# A nanobody against a DUF559 protein from Plesiomonas shigelloides

Let's begin with the surface our nanobody covered: a stretch of helices and neighbouring loops, where nonpolar side chains lay among charged ones. It belongs to a DUF559 domain-containing protein from Plesiomonas shigelloides.

The target sequence: MLVMSEIEARRLLGGQSAIKAKPTSDAKNKKAQERKLRSEVFAQLVGLPKPVSEYVFHPTRKWRLDFAWPEYRLALEIHGGVYSGGRHTRGAGFTEDREKMNEAALLGWTVIEATAEQVRSGKLRGWVERALQRRRIGG

The starting nanobody: QVQLQESGGGLVQAGGSLRLSCAASGSISILENPTWYRQAPGKQREWVATMSDDGDPFYASSVEGRFTLSRDNAKNTVYLQMNSLKPEDTAVYYCNLWLGGRLYWGQGTQVTVSS

Folding the sequences together gives this model.
Amino acid sequence: MLVMSEIEARRLLGGQSAIKAKPTSDAKNKKAQERKLRSEVFAQLVGLPKPVSEYVFHPTRKWRLDFAWPEYRLALEIHGGVYSGGRHTRGAGFTEDREKMNEAALLGWTVIEATAEQVRSGKLRGWVERALQRRRIGG
Amino acid sequence: QVQLQESGGGLVQAGGSLRLSCAASGSISILENPTWYRQAPGKQREWVATMSDDGDPFYASSVEGRFTLSRDNAKNTVYLQMNSLKPEDTAVYYCNLWLGGRLYWGQGTQVTVSS
């Protein structure tokens, strides 16, 4: 089992963009905010089992969970940012998001949802630890 | 079986310092990912800092630069040095760690930062 290492967290916290396209100023700011939020998520996950990013969980739909531990049927959805290549979130797709979450639940997933503010306030790690504790030892 | 005990809390003026300790007892060979949380009245627990297996610390942005993690493996103890304390640091501080796939918690120590 892979664990989120200090090296991986440090690399992500201090990482460099792989793409140097010439975005608009709004797109550049949004991409920077997404990188910062992702770094904050990874810092809180240090030492926990390493999740799979952008996990496709559904047999026939291309829905993605931002972070997943498939062996535990546990996932995170972070609202207010984009983690998969830096493009726009689909916050306006509320109905599709409800379908996605229902299908995840029917497939046995527990999805922890957090806003950017909840990540920045440090609530995420505690929720993930509690969820992992329940699943790893049954308690 | 593992027991964790926090200590070092108390009342301190803004700008002051405290050092919290989290001592682990029982049959322990290593401390896995010791982590500090805090909980202010009426709020959920929030993450403060974690030490990786390699001994590198990671901090919440609200405390980075002011708080420092360290550990003493001979004493099975983790320390949180808290400098430049602010009233918003007022909370009960908890430590936890993973051992053998289980998560262990201490009972907490109160930190109160006045004025």

All the structures and outcomes here came from computation, and none from experiment. Residues are numbered sequentially along each chain, without an antibody numbering scheme.

In the starting model, the binder's framework residues Y37 and W47 lay against target R125 and its neighbours, while the CDR3 loop covered the helix from target E129 to R136. A script chose the edits, and each trial was compared with the current lead, initially this starting design.

## The loop around target V46 and G47

Trial 1 combined N33W, S52F and G101I. Binder N33, in CDR1, had rested on target G47. Binder S52, in CDR2, had grazed target V46, and G101, in CDR3, had grazed target R136. Together, these edits probably impaired binding severely. The model could no longer place the binder reliably. Three larger side chains may have crowded the interface, but I can't single one out.

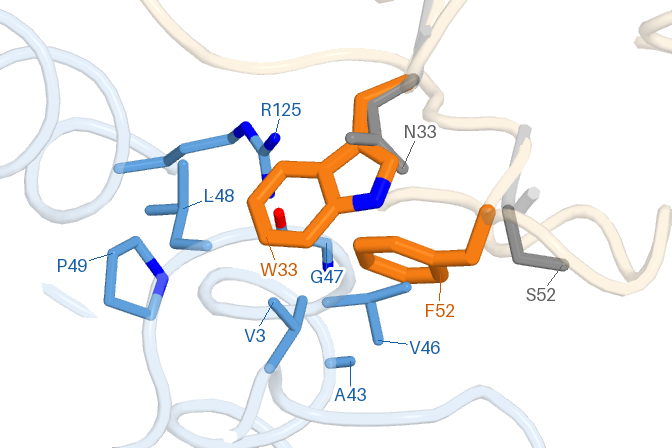
N33W and S52F overlaid on the earlier pose near target V46, G47 and L48, with old side chains gray, new ones orange and target residues blue. Throughout, dashed lines are the polar contacts of just the one model drawn; the text follows the consensus of the predictions, so the two can differ.

Trial 2 looked at N33E and G101E, again at the positions beside target G47 and R136. The predicted call was much weaker binding, with no dependable bound structure. Glutamate might seem a natural partner for arginine, but any such attraction was apparently outweighed, perhaps by the cost of putting charge against the target's nonpolar loop.

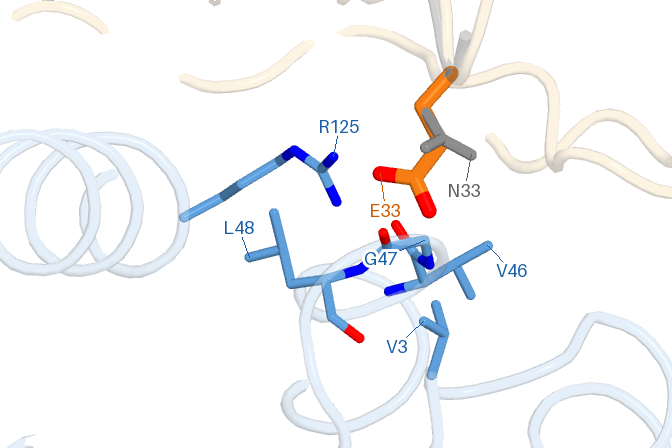
N33E overlaid on the earlier pose, near target V46, G47 and L48.

In trial 3, the binder was changed by F58D alone, replacing a CDR2 ring that had leaned on target V46. What followed was a large predicted loss of binding, and the binder's position became uncertain. Valine offers a carboxylate nothing in exchange for the water it displaces, so I infer that this spot suited a nonpolar surface.

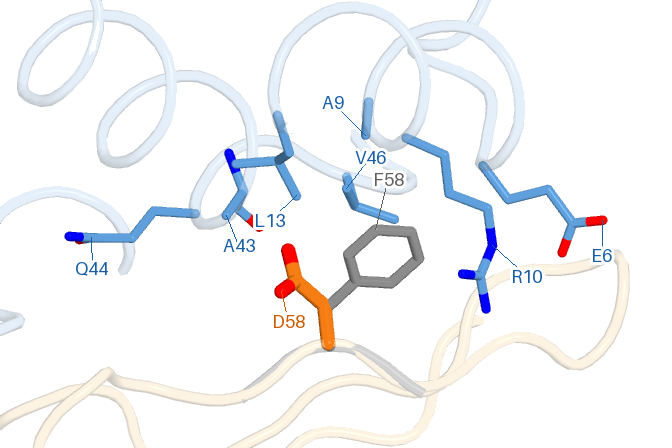
F58D overlaid on the earlier pose, with target E6, A43 and V46.

## The edge near target E6

Trial 4 made D56I, at a CDR2 residue that had no consistent contact with the target. Seemingly, this variant's affinity was higher than the current lead's, as modelled. The isoleucine lay against target E6. Elsewhere, binder W98 gained target P49 but lost E129, and binder T50 eased away from target R125. The added contact may have helped, though with these shifts the cause was hard to pin down. D56I was carried forward.

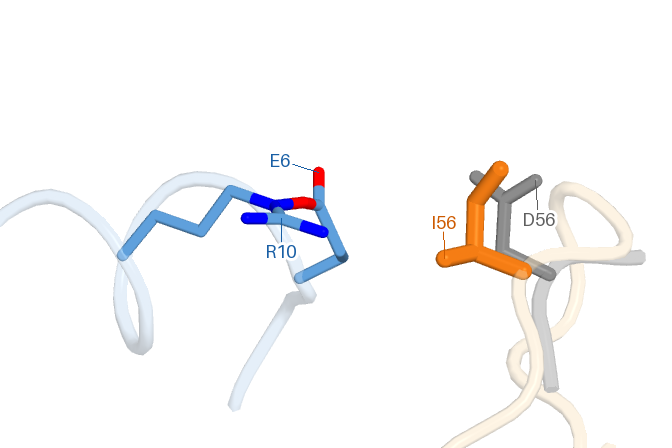
D56I beside target E6 and R10.

## CDR3 and the helix carrying target E129

Trial 5 changed three consecutive CDR3 residues: G101V, R102H and L103K. The first two had only brushed target Q133 and R136. Binder L103 had lain against target E129, with a backbone hydrogen bond to Q133. This combination probably weakened binding a great deal, and it gave no trustworthy complex. Losing a flexible glycine while altering both following residues may have reshaped the loop.

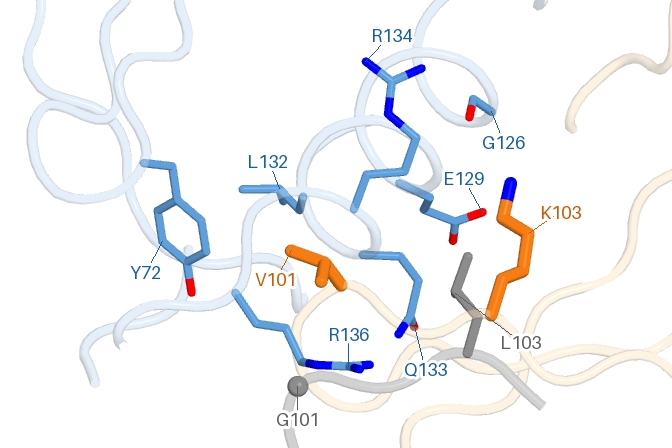
L103K and G101V overlaid on the earlier pose, near target E129, Q133 and R136.

Trial 6 examined N96K, at a CDR3 asparagine that had hydrogen-bonded to target E129. The prediction was sharply reduced binding, without a credible docking position. Lysine could in principle pair with that glutamate, but it is longer, and target R125 lay nearby. The site probably needed a short polar group at just the right distance.

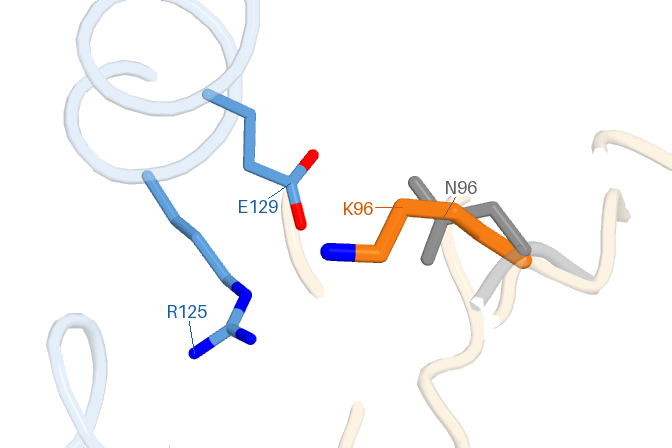
N96K overlaid on the earlier pose, with target R125 and E129.

## Across the nonpolar patch and the helix

In trial 7, the binder received N33F, F58R and L103N. Binder N33 had sat against target G47, binder F58 by now against target E6, A43 and V46, and binder L103 against target E129 and Q133. The computed consequence was a severe impairment, leaving the complex unresolved. Two nonpolar contacts had turned polar and position 33 had grown, so any of the three could have been responsible.

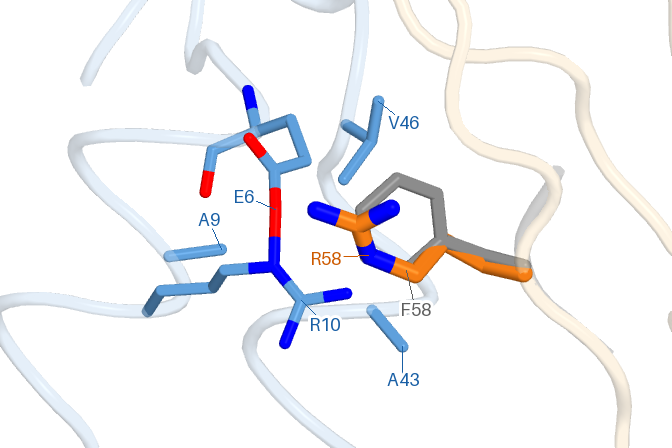
F58R overlaid on the earlier pose, near target E6, A43 and V46.

Trial 8 brought together F58Y, W98F and L103A. Binder F58 and L103 had the contacts I just described, and W98, in CDR3, had covered target L48, P49, L132 and Q133. The variant's predicted affinity was far below the current lead's, and no convincing binding mode emerged. Shrinking two CDR3 side chains at once may have left too little surface against the helix.

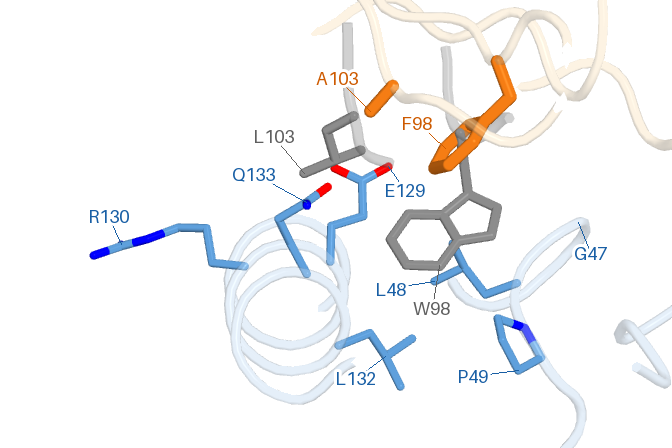
W98F and L103A overlaid on the earlier pose, with target L48, P49, E129, L132 and Q133.

Trial 9 tried N33R, T50I and R102D. Binder N33 had met target G47, T50 had lightly touched target V46 and R125, and R102 had skimmed target Q133 and R136. These edits probably damaged binding badly, and again the binder could not be placed with confidence. This was another bulky residue at position 33, which suggested limited room there, although it had always come with other edits.

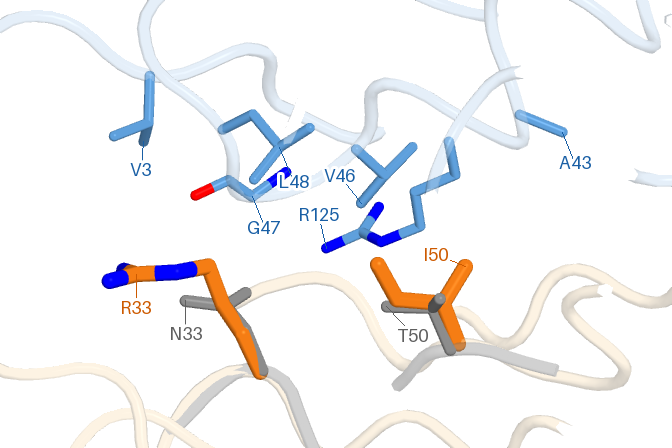
N33R and T50I overlaid on the earlier pose, near target V46, G47 and R125.

Trial 10 looked at F58Y and W98F, the rings that had faced target E6, A43 and V46 and target L48, P49, L132 and Q133, respectively. The predicted call was enhanced binding. Binder Y58 kept target A43 and V46. Binder F98 kept target L48, P49 and L132, trading Q133 for E129, while binder L103 gained target R130. Perhaps the smaller ring let CDR3 settle against the helix, but neither edit was tested alone. Both were carried forward.

Notice that trial 8 differed from this variant only by L103A. In that setting, the leucine side chain evidently mattered a great deal to the prediction.

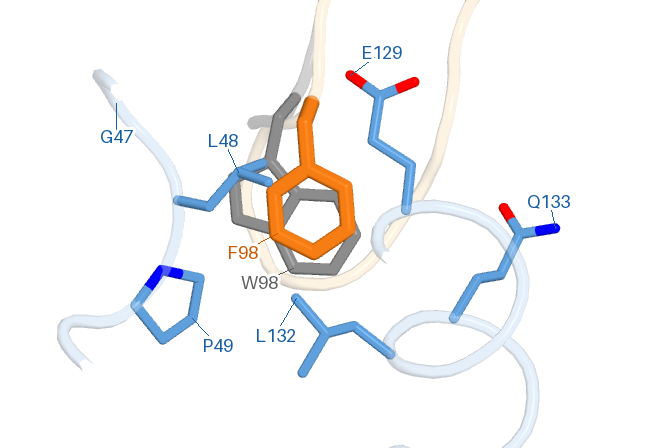
W98F among target L48, P49, E129 and L132.

## The rim around target R136

In trial 11, the binder was changed by G100R, at a CDR3 glycine that had just reached target R136. What followed was essentially no change in predicted binding. The arginine made the same glancing contact, probably leaving its charge out in solvent. The edit was not kept.

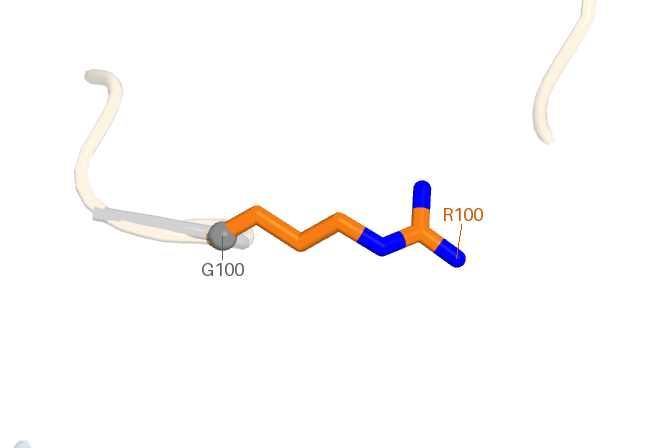
G100R, with no target residue near enough to be drawn.

Trial 12 combined N33S, D53K and G101L. Binder N33 had rested on target G47, D53 in CDR2 had no lasting contact, and G101 had brushed target Q133 and R136. The variant's modelled affinity exceeded that of the current lead. Binder L101 now lay against target Y72 and R136, while S33 only grazed target G47, K53 stayed clear of the target, and binder F98 lost target P49.

Leucine against an aromatic ring and an arginine's aliphatic stem is a plausible gain, but the credit belongs to the group. Isoleucine and valine at 101 had appeared in failed combinations, so either their branching near the backbone or their companion edits may have hurt. All three edits were carried forward.

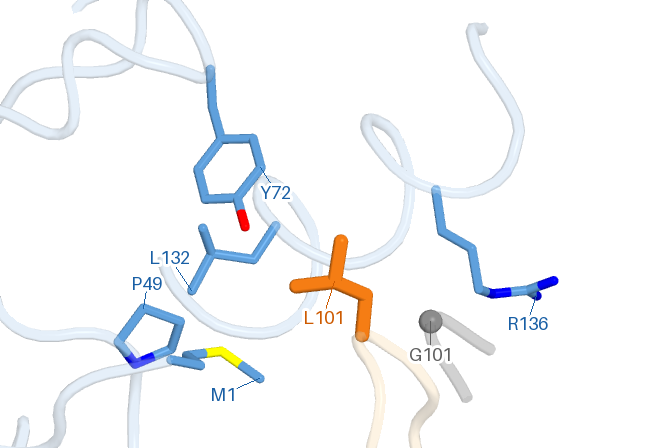
G101L with target Y72, L132 and R136.

## The polar centre and the periphery

Trial 13 paired I56M with N96M. Binder I56 by then scarcely reached target E6, whereas N96 still hydrogen-bonded to target E129. The pair probably impaired binding greatly, and no reliable complex was found. Methionine cannot replace that hydrogen bond, so together with N96K this pointed toward position 96, though I56M could have contributed.

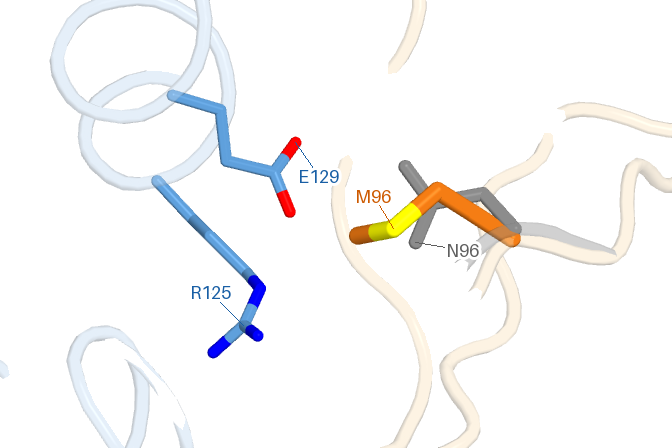
N96M overlaid on the earlier pose, beside target R125 and E129.

Trial 14 examined E32Q, at a CDR1 residue with no regular target contact. The prediction was that it did little or nothing to binding. Glutamine made no steady contact either, so the charge here was presumably too remote to matter. The current lead stayed.

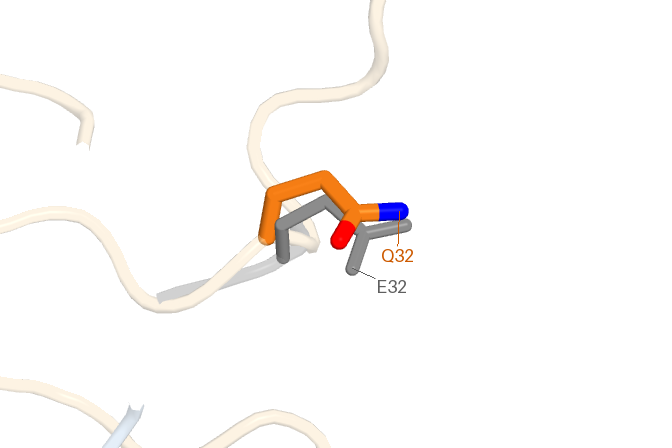
E32Q, with no target residue within drawing range.

In trial 15, the binder took I56E, G100R and L103A. Binder I56 had grazed target E6, and G100 target M1 and R136. Binder L103 had lain along target E129, R130 and Q133, with its backbone hydrogen-bonded to Q133. The result was no net effect on predicted binding. Binder E56 had no steady contact and R100 brushed target R136. Binder A103 lost the packing but kept the backbone bond, and L101 gained target L132.

Why was alanine tolerated here and not in trial 8? Possibly L101 now gave the loop a second hold. None of these three edits was kept.

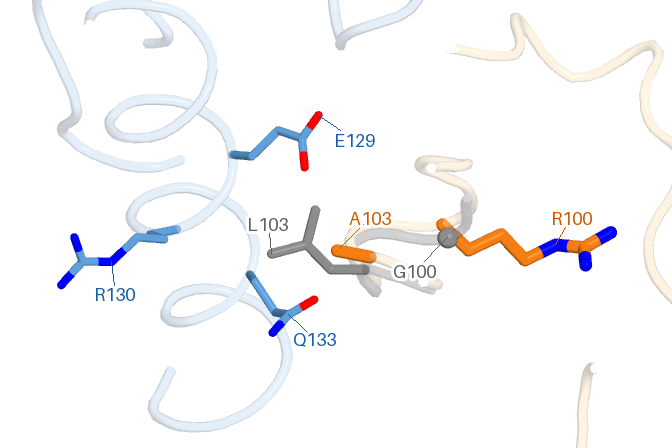
L103A and G100R, with target E129, R130 and Q133.

## The whole interface

The best design overall came from trial 12, carrying N33S, D53K, D56I, F58Y, W98F and G101L. It was predicted to bind far better than the start, with a confidently modelled interface.

Its sequence: QVQLQESGGGLVQAGGSLRLSCAASGSISILESPTWYRQAPGKQREWVATMSKDGIPYYASSVEGRFTLSRDNAKNTVYLQMNSLKPEDTAVYYCNLFLGLRLYWGQGTQVTVSS

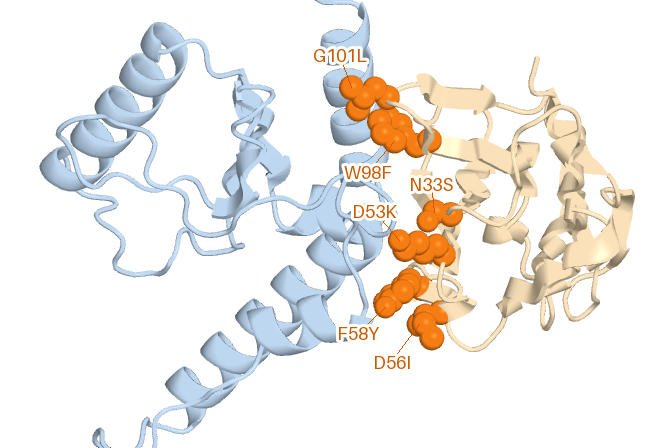
The final complex, with the target pale blue, the binder pale orange and the side chains that differ from the start as orange spheres.

So what did this target want? The predictions favored a polar centre flanked by nonpolar contacts. At the centre, binder Y37 and N96 hydrogen-bonded to target E129, and binder T35 to target R125. Binder W47 covered target A43, Q44 and R125 and made a backbone hydrogen bond with target G122. Of those binder residues, only N96 was varied, and the results favored keeping it.

On the flanks, the predictions favored an aromatic ring at binder 58 over target A43 and V46, and another at 98 over target L48 and L132, with tyrosine and phenylalanine the preferred pair. They also favored leucine at 101 against target Y72 and R136, and leucine at 103 along the helix, especially while 101 was glycine. Binder positions 32 and 100 tolerated the changes tried, and 56, despite the early gain from isoleucine, later accepted glutamate in combination.

The predictions argued against charge at binder 58, long side chains at 96 and, less certainly, anything bulky at 33.